Redesigning an antibody against the G8 domain of DDB_G0287365

The starting design is an antibody Fv of 225 residues, a heavy-chain variable domain paired with a light-chain one, and it has no well-defined position on its target, the G8 domain of protein DDB_G0287365 from Dictyostelium discoideum. Every structure here is computed, and every outcome comes from comparing predicted interfaces, not from measurement.

The target: KSWKKLKLPIKGESINITTPILMDIKPPDLDVIRIFDKGMLVWKHINNLELRVKAILIYDGGQLIIGSEQCKFKYKATITLIGDSIYTEINQTINGNEYGQKVIGIDNGGTIELHSEVTKTTWTKLIS

The starting design: VH: QITLKESGPTLVKPTQTLTLTCTVSGFSLTIYAVHWIRQPPGKALEWLGVIGTSGKKEYNAAFMSRLTITKDNSKNQVVLTMNNMDPVDTATYYCARLEDDFNDFEYWGQGTLVTVSS VL: DIQMTQSPSSLSASVGDRVTITCKASQDIDDYLAWYQQKPGKAPKLLIYDASTRYTGVPDRFSGSGYGTDFTFTISSLQPEDIATYFCQQSSTYPITFGQGTKLEIK

The two are predicted to dock like this:
Amino acid sequence: KSWKKLKLPIKGESINITTPILMDIKPPDLDVIRIFDKGMLVWKHINNLELRVKAILIYDGGQLIIGSEQCKFKYKATITLIGDSIYTEINQTINGNEYGQKVIGIDNGGTIELHSEVTKTTWTKLIS
Amino acid sequence: QITLKESGPTLVKPTQTLTLTCTVSGFSLTIYAVHWIRQPPGKALEWLGVIGTSGKKEYNAAFMSRLTITKDNSKNQVVLTMNNMDPVDTATYYCARLEDDFNDFEYWGQGTLVTVSS
Amino acid sequence: DIQMTQSPSSLSASVGDRVTITCKASQDIDDYLAWYQQKPGKAPKLLIYDASTRYTGVPDRFSGSGYGTDFTFTISSLQPEDIATYFCQQSSTYPITFGQGTKLEIK
């Protein structure tokens, strides 16, 4: 299902991904994205897709996918962790486990897959 | 076994404040937003507002001046407060949840009829 | 606010008939439109979302179409259990708004 189908987000709120979603446009700035159950966030193979988000939490079967072994990603994909980390931010939690404020948190049963066509380096990026 | 259930008074006098509680089960208020929607007898549904996972809210401007939505995550409760009730506010009040942020209202409470009269 | 206008407001038809209800939005809502069934004393039941996608478990006789401002809901072969009020909902912009409903009766 296309990211374009996101229903009426509350600005600065979190969203849940529990089914396969194709990120095919640049989303508005978001707070927390939770990917779980049968959730899967897949980057469309187009250039300059950027996700700007405070945190991404991936657990209990959730998957974040940029490219695959069989279909390597050959474009620029960017994940930008946003927000003020000084005094107003709250630590992210998954199943009672605390993570930092601006993180890509992967807990029990979560998966991240990054497969790029290497020209210099691998496009794997984990932020914690 | 996702459920929502509205509770509160069924009769309110004009000018009084209505407080309704939506008690949820089978999902976490830290993960899903909850909406309030009402239906005057024989009329169209009216969306009142929503409270998000971190407590941020959107209200229908037509009710914004007298409407407050709050929640208690640990009690699984979402609370609607509407001031200065009038007989035109007589309606069945529902709390509801989307299936997910990419779908529409699948989960509704059974609704509670609130009558506003002297 | 986006006004949703349905027609007709009521409809009487026989079992087996094809029933069509229309919904018009006061501005472009792409395909951000849902159709609901509501029986007396009950909460609404989601039938169609994204203008044309049947929700899980909804019988094939229910269908939807449209894009932009003009939308159509169809019951291909009316069944006795389809007595209800049907209404559309837009989810393009806050506030979420609903059509006034079409009351469907069986002759």

Numbering runs sequentially along each chain and follows no antibody scheme. Each step makes replacements in the incumbent, the best design so far, and is judged against it.

Would passing over heavy-chain K56Y + light-chain S91G mean missing a better binder? No, predicted binding declines, and the start remains the incumbent. CDR-H2 trades a positive charge for an aromatic ring, and CDR-L3 loses a small polar side chain. Neither design docks reliably, so contacts cannot explain the decline.

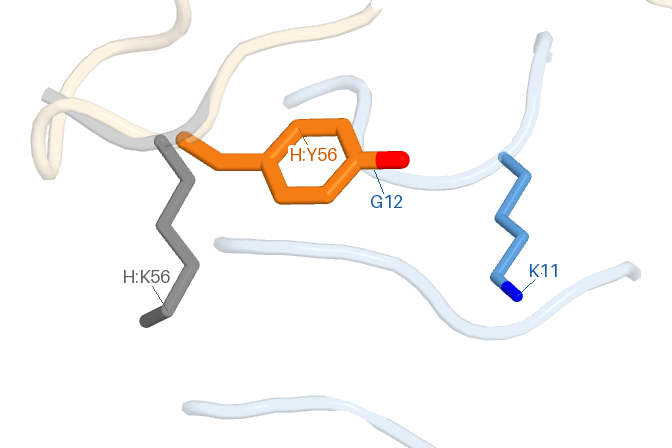
Heavy-chain K56Y with the old binder laid onto the new pose, showing the old side chain in gray, the new one in orange, and target Lys11 and Gly12 in blue. The close-ups each come from a single predicted structure, whose polar contacts are dashed; only those that persist from model to model count as bonds in the text.

How does heavy-chain K56Q + D101I compare with the incumbent? Its predicted affinity falls short, and it is set aside. Two charges disappear, giving way to an amide in CDR-H2 and a branched hydrophobic group in CDR-H3, and the antibody's placement stays uncertain.

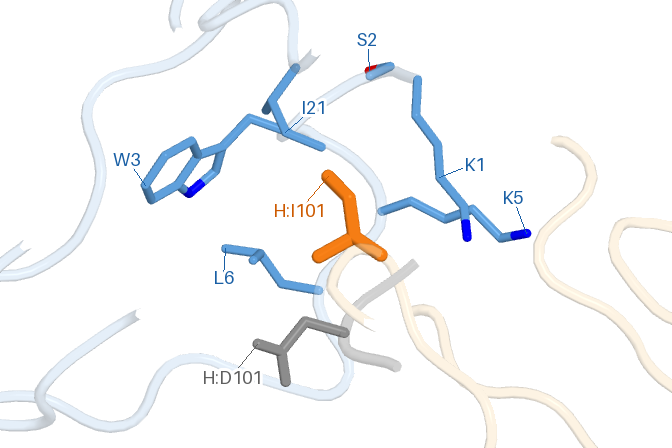
Heavy-chain D101I, old binder overlaid on the new pose, with target Trp3, Lys5, Leu6 and Ile21.

True or false: with heavy-chain D100Y + N103Q + light-chain Y94V, predicted binding at least equals the incumbent's? False; it is weaker, and nothing is kept. CDR-H3 gains a ring and a longer amide while CDR-L3 loses a ring, but there is no dependable pose to show which matters.

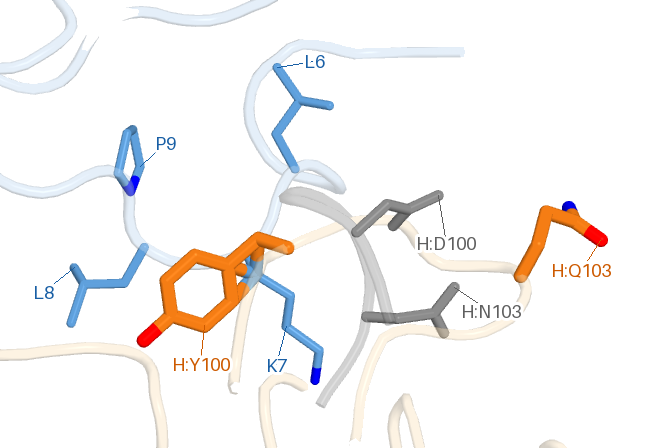
Heavy-chain D100Y + N103Q, old binder overlaid on the new pose, with target Leu6 through Pro9.

Is heavy-chain I31L + light-chain Y32Q + S92W a favourable change? It is predicted to be neutral, so the incumbent stays. Reshaping a hydrophobic side chain in CDR-H1, removing a ring from CDR-L1 and adding one to CDR-L3 leaves the docking unresolved.

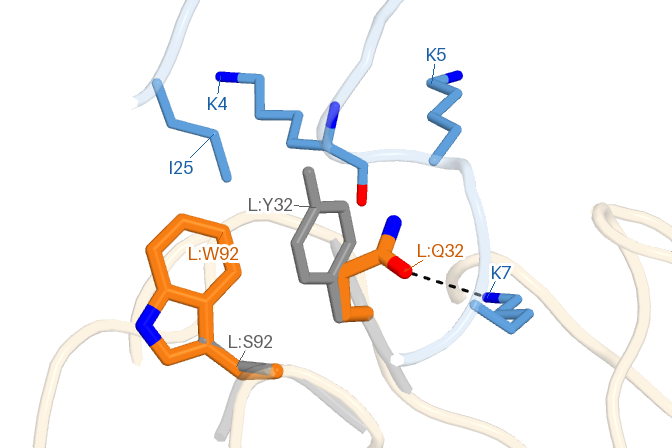
Light-chain Y32Q + S92W, old binder overlaid on the new pose, with target Lys4, Lys5, Lys7 and Ile25.

Is the heavy-chain K56S + F102W + N103Y version a better binder than the incumbent? No, they are computed to be on par, and the start is retained. A small serine in CDR-H2 and more aromatic bulk in CDR-H3 still yield no trustworthy contacts.

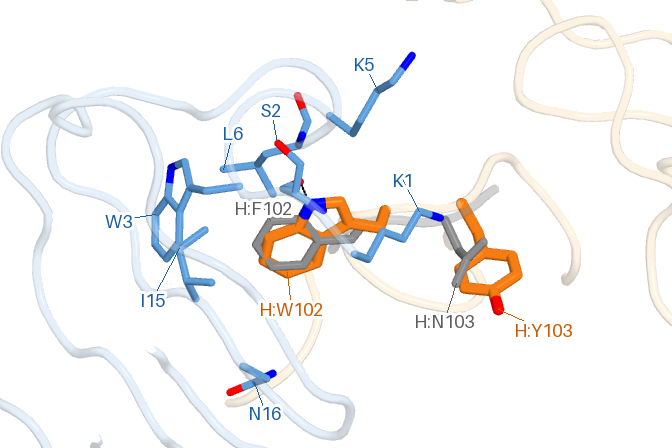
Heavy-chain F102W + N103Y with target Trp3, Lys5, Leu6, Ile15 and Asn16.

If heavy-chain T53P + L98Q + F102Y were built, would it beat the incumbent? Most likely, yes: the predicted gain is large, and it becomes the incumbent. The antibody now takes a defined pose, yet the new residues only graze the target, Pro53 in CDR-H2 at target Glu13, and Gln98 and Tyr102 in CDR-H3 at target Lys7. Such light contacts do not explain the gain. Proline restricts the backbone, so loop shape may contribute, but no replacement is tested alone.

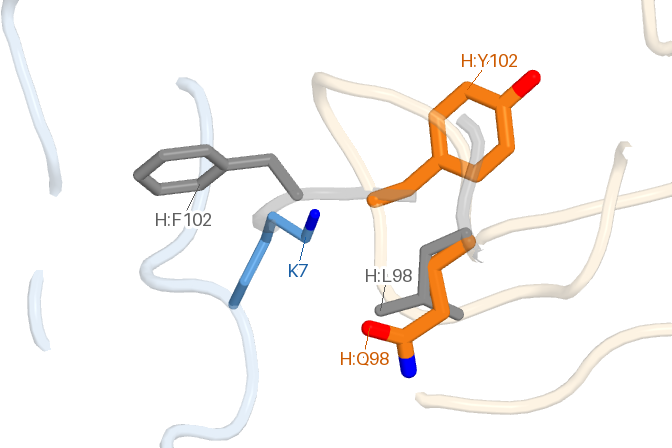
Heavy-chain L98Q + F102Y, old binder overlaid on the new pose, with target Lys7.

Would passing over heavy-chain K57W + Y102E + N103W mean missing a better binder? No, modelled binding declines, and the set is dropped. Before and after, heavy-chain positions 57 and 102 only brush target Ile10 and Lys7, respectively. Heavy-chain Asn103 rests against target Lys7 and Leu8 and hydrogen-bonds to the Leu8 backbone, whereas tryptophan keeps only the Leu8 packing. Light-chain Tyr32 also loses its packing against target Asp24, which suggests that the whole interface shifts.

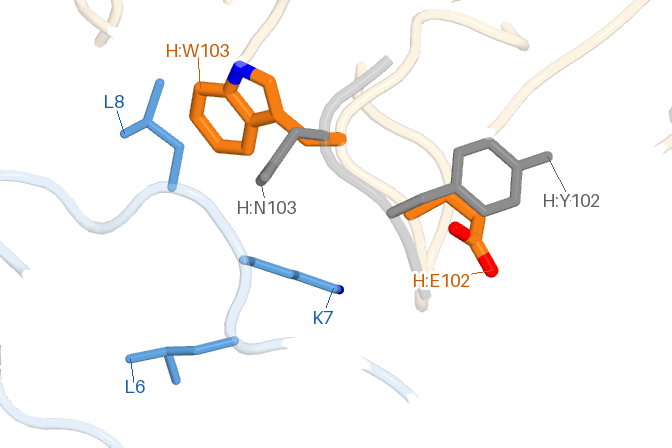
Heavy-chain Y102E + N103W with target Leu6, Lys7 and Leu8.

How does heavy-chain S54E + light-chain S92Y compare with the incumbent? It outperforms it in predicted affinity, and both replacements carry forward. In CDR-L3, Ser92 scarcely reaches target Leu8 and Ile25, while the tyrosine lies against Ile25, plausibly covering hydrophobic surface. In CDR-H2, Ser54 hydrogen-bonds to target Glu13; the glutamate instead bonds to the backbone of target Ser14, despite the like charge of target Asp31 nearby. Either replacement could supply the gain.

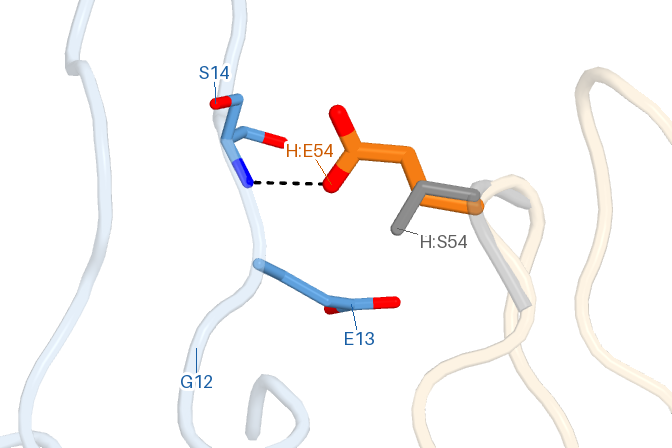
Heavy-chain S54E with target Gly12, Glu13 and Ser14.

True or false: with heavy-chain K56Y + D101E, predicted binding at least equals the incumbent's? False; it is far weaker, and the incumbent stands. Heavy-chain Lys56 lies against target Ile10, Gly12 and Glu13, and heavy-chain Asp101 forms a salt bridge with target Lys4. The variant has no reliable pose. A rigid ring may fit poorly where flexible lysine sits, though the longer acid could also be responsible.

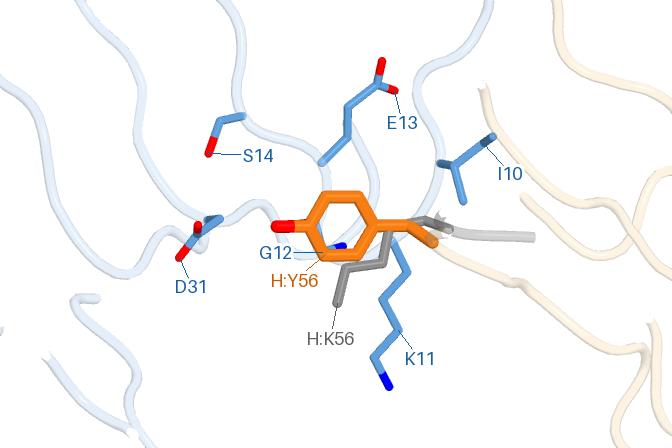
Heavy-chain K56Y with target Ile10 through Ser14 and target Asp31.

Is heavy-chain E54L + light-chain D31E favourable? The prediction is neutral, so neither is kept. Either acid in CDR-L1 pairs with target Lys5. Leucine gives up the bond to target Ser14, but removes the charge near target Asp31 and packs against that residue and Glu13. Meanwhile CDR-H3 loses hydrogen bonds to target Lys7 and Leu8, so gains and losses may cancel.

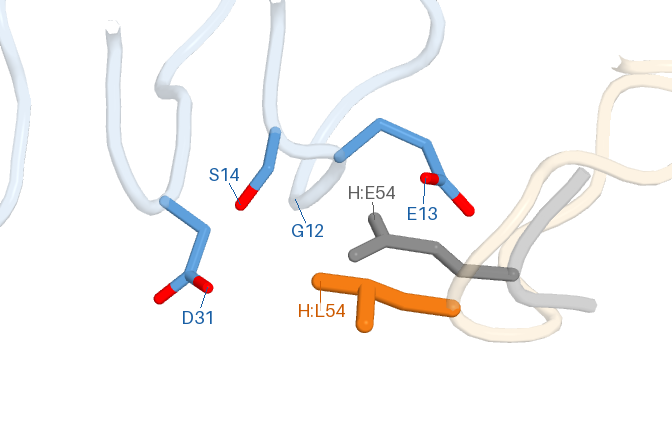
Heavy-chain E54L with target Gly12, Glu13, Ser14 and Asp31.

Is the heavy-chain P53R + D101W version the better binder? No, it is modelled as level with the incumbent, which stays. Where proline skims target Glu13, arginine hydrogen-bonds to target Glu13, Ser14 and Asn16, but approaches the like charge of target Arg34. Tryptophan exchanges the salt bridge to target Lys4 for a backbone bond to target Lys7 and packing against target Leu8, Pro9, Ile10 and Ile15. Other CDR-H3 hydrogen bonds are lost, perhaps offsetting the new contacts.

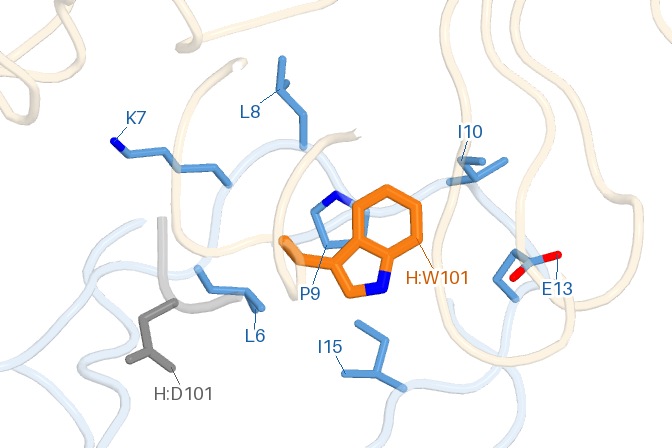
Heavy-chain D101W, old binder overlaid on the new pose, with target Lys7 through Ile10 and Ile15.

If heavy-chain K56D + light-chain Y94D were built, would it beat the incumbent? Probably not; it is predicted to fall far short, and is discarded. Heavy-chain Lys56 and light-chain Tyr94 both lean on target Ile10, and the tyrosine also covers target Leu8 and bonds to its backbone. With two aspartates, the defined pose disappears. Short, charged side chains probably suit this hydrophobic patch poorly, though their effects cannot be separated.

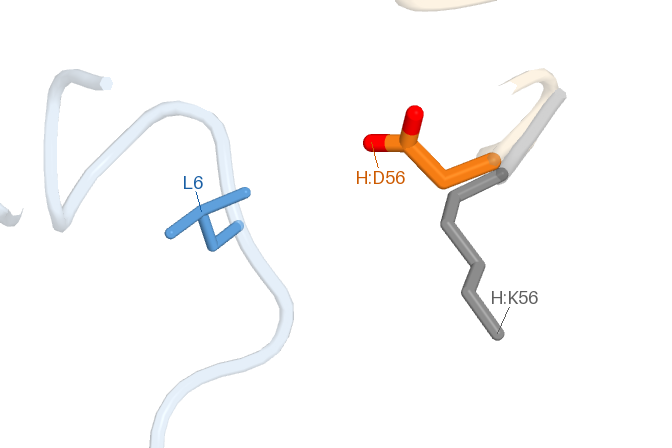
Heavy-chain K56D, old binder overlaid on the new pose, with target Leu6.

Would passing over heavy-chain Q98F + N103P mean missing a better binder? Yes, it is predicted to bind better, and it becomes the incumbent. Heavy-chain Gln98 hardly meets target Lys7, whereas phenylalanine presses against both Lys7 and Leu8. Proline keeps the asparagine's packing against target Lys7 but forfeits its hydrogen bond to target Leu8. Nonpolar contact with the leucine and the lysine's hydrocarbon stem may outweigh that loss.

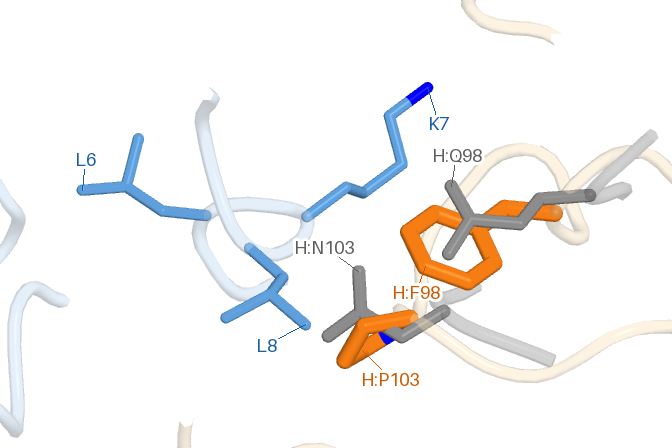
Heavy-chain Q98F + N103P with target Leu6, Lys7 and Leu8.

How does heavy-chain P53H + G55R compare with the incumbent? Their predicted affinities match closely, so the pair is not adopted. Histidine turns proline's glancing contact into hydrogen bonds with target Glu13 and Ser14, while arginine merely repeats glycine's backbone bond to target Glu13. CDR-H3 gains contacts at the target's N-terminus, and heavy-chain Glu54 loses a bond to target Ser14. The contacts do not explain the lack of improvement.

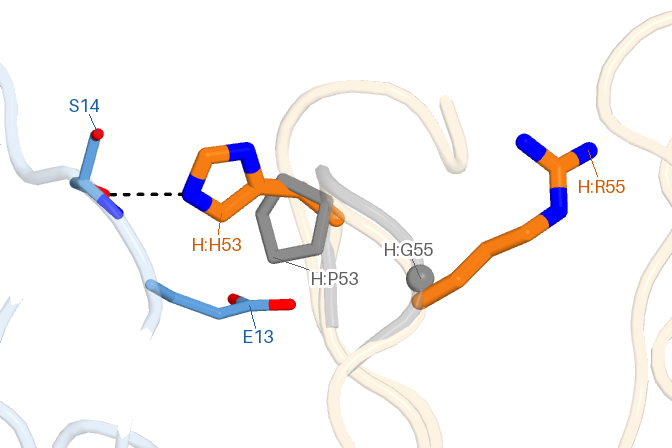
Heavy-chain P53H + G55R with target Glu13 and Ser14.

The best design overall carries heavy-chain T53P + S54E + L98F + F102Y + N103P and light-chain S92Y. It is predicted to bind far better than the start, with moderate confidence in its interface.

Its sequence: VH: QITLKESGPTLVKPTQTLTLTCTVSGFSLTIYAVHWIRQPPGKALEWLGVIGPEGKKEYNAAFMSRLTITKDNSKNQVVLTMNNMDPVDTATYYCARFEDDYPDFEYWGQGTLVTVSS VL: DIQMTQSPSSLSASVGDRVTITCKASQDIDDYLAWYQQKPGKAPKLLIYDASTRYTGVPDRFSGSGYGTDFTFTISSLQPEDIATYFCQQSYTYPITFGQGTKLEIK

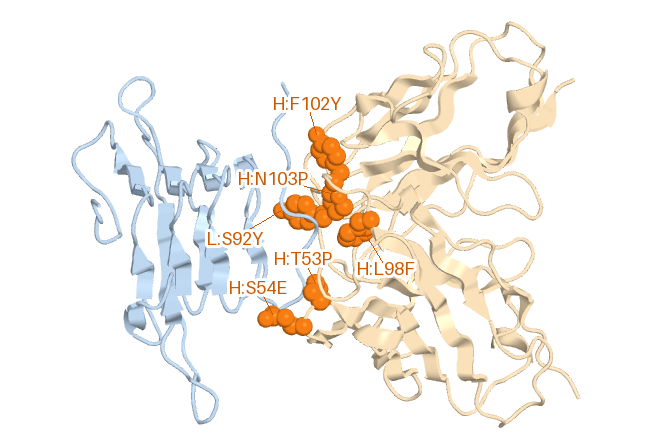
The whole final complex, with the target pale blue, the binder pale orange and the side chains that differ from the start as orange spheres.

What does this target want from a binder? The predictions favour nonpolar and aromatic side chains against its loops: heavy-chain Phe98 and Pro103 at target Lys7, heavy-chain Val50 and light-chain Tyr94 and Ile96 around target Leu8 and Ile10, and light-chain Tyr32 and Tyr92 at target Ile25. Acids meet its lysines, with heavy-chain Asp101 at target Lys4 and light-chain Asp31 and Asp50 at target Lys5. Heavy-chain Glu54, Gly55 and Lys56 hold target Glu13 through their backbones. Heavy-chain Pro53 and Tyr102 touch little, but belong to the set that first gives a defined pose.

Since replacements always come in groups, the cautions are tentative. The predictions disfavour sets that put a ring or an acid at heavy-chain position 56 or remove light-chain Tyr94, and they give no reward to extra contacts at heavy-chain positions 53 and 101 in variants that lose existing bonds.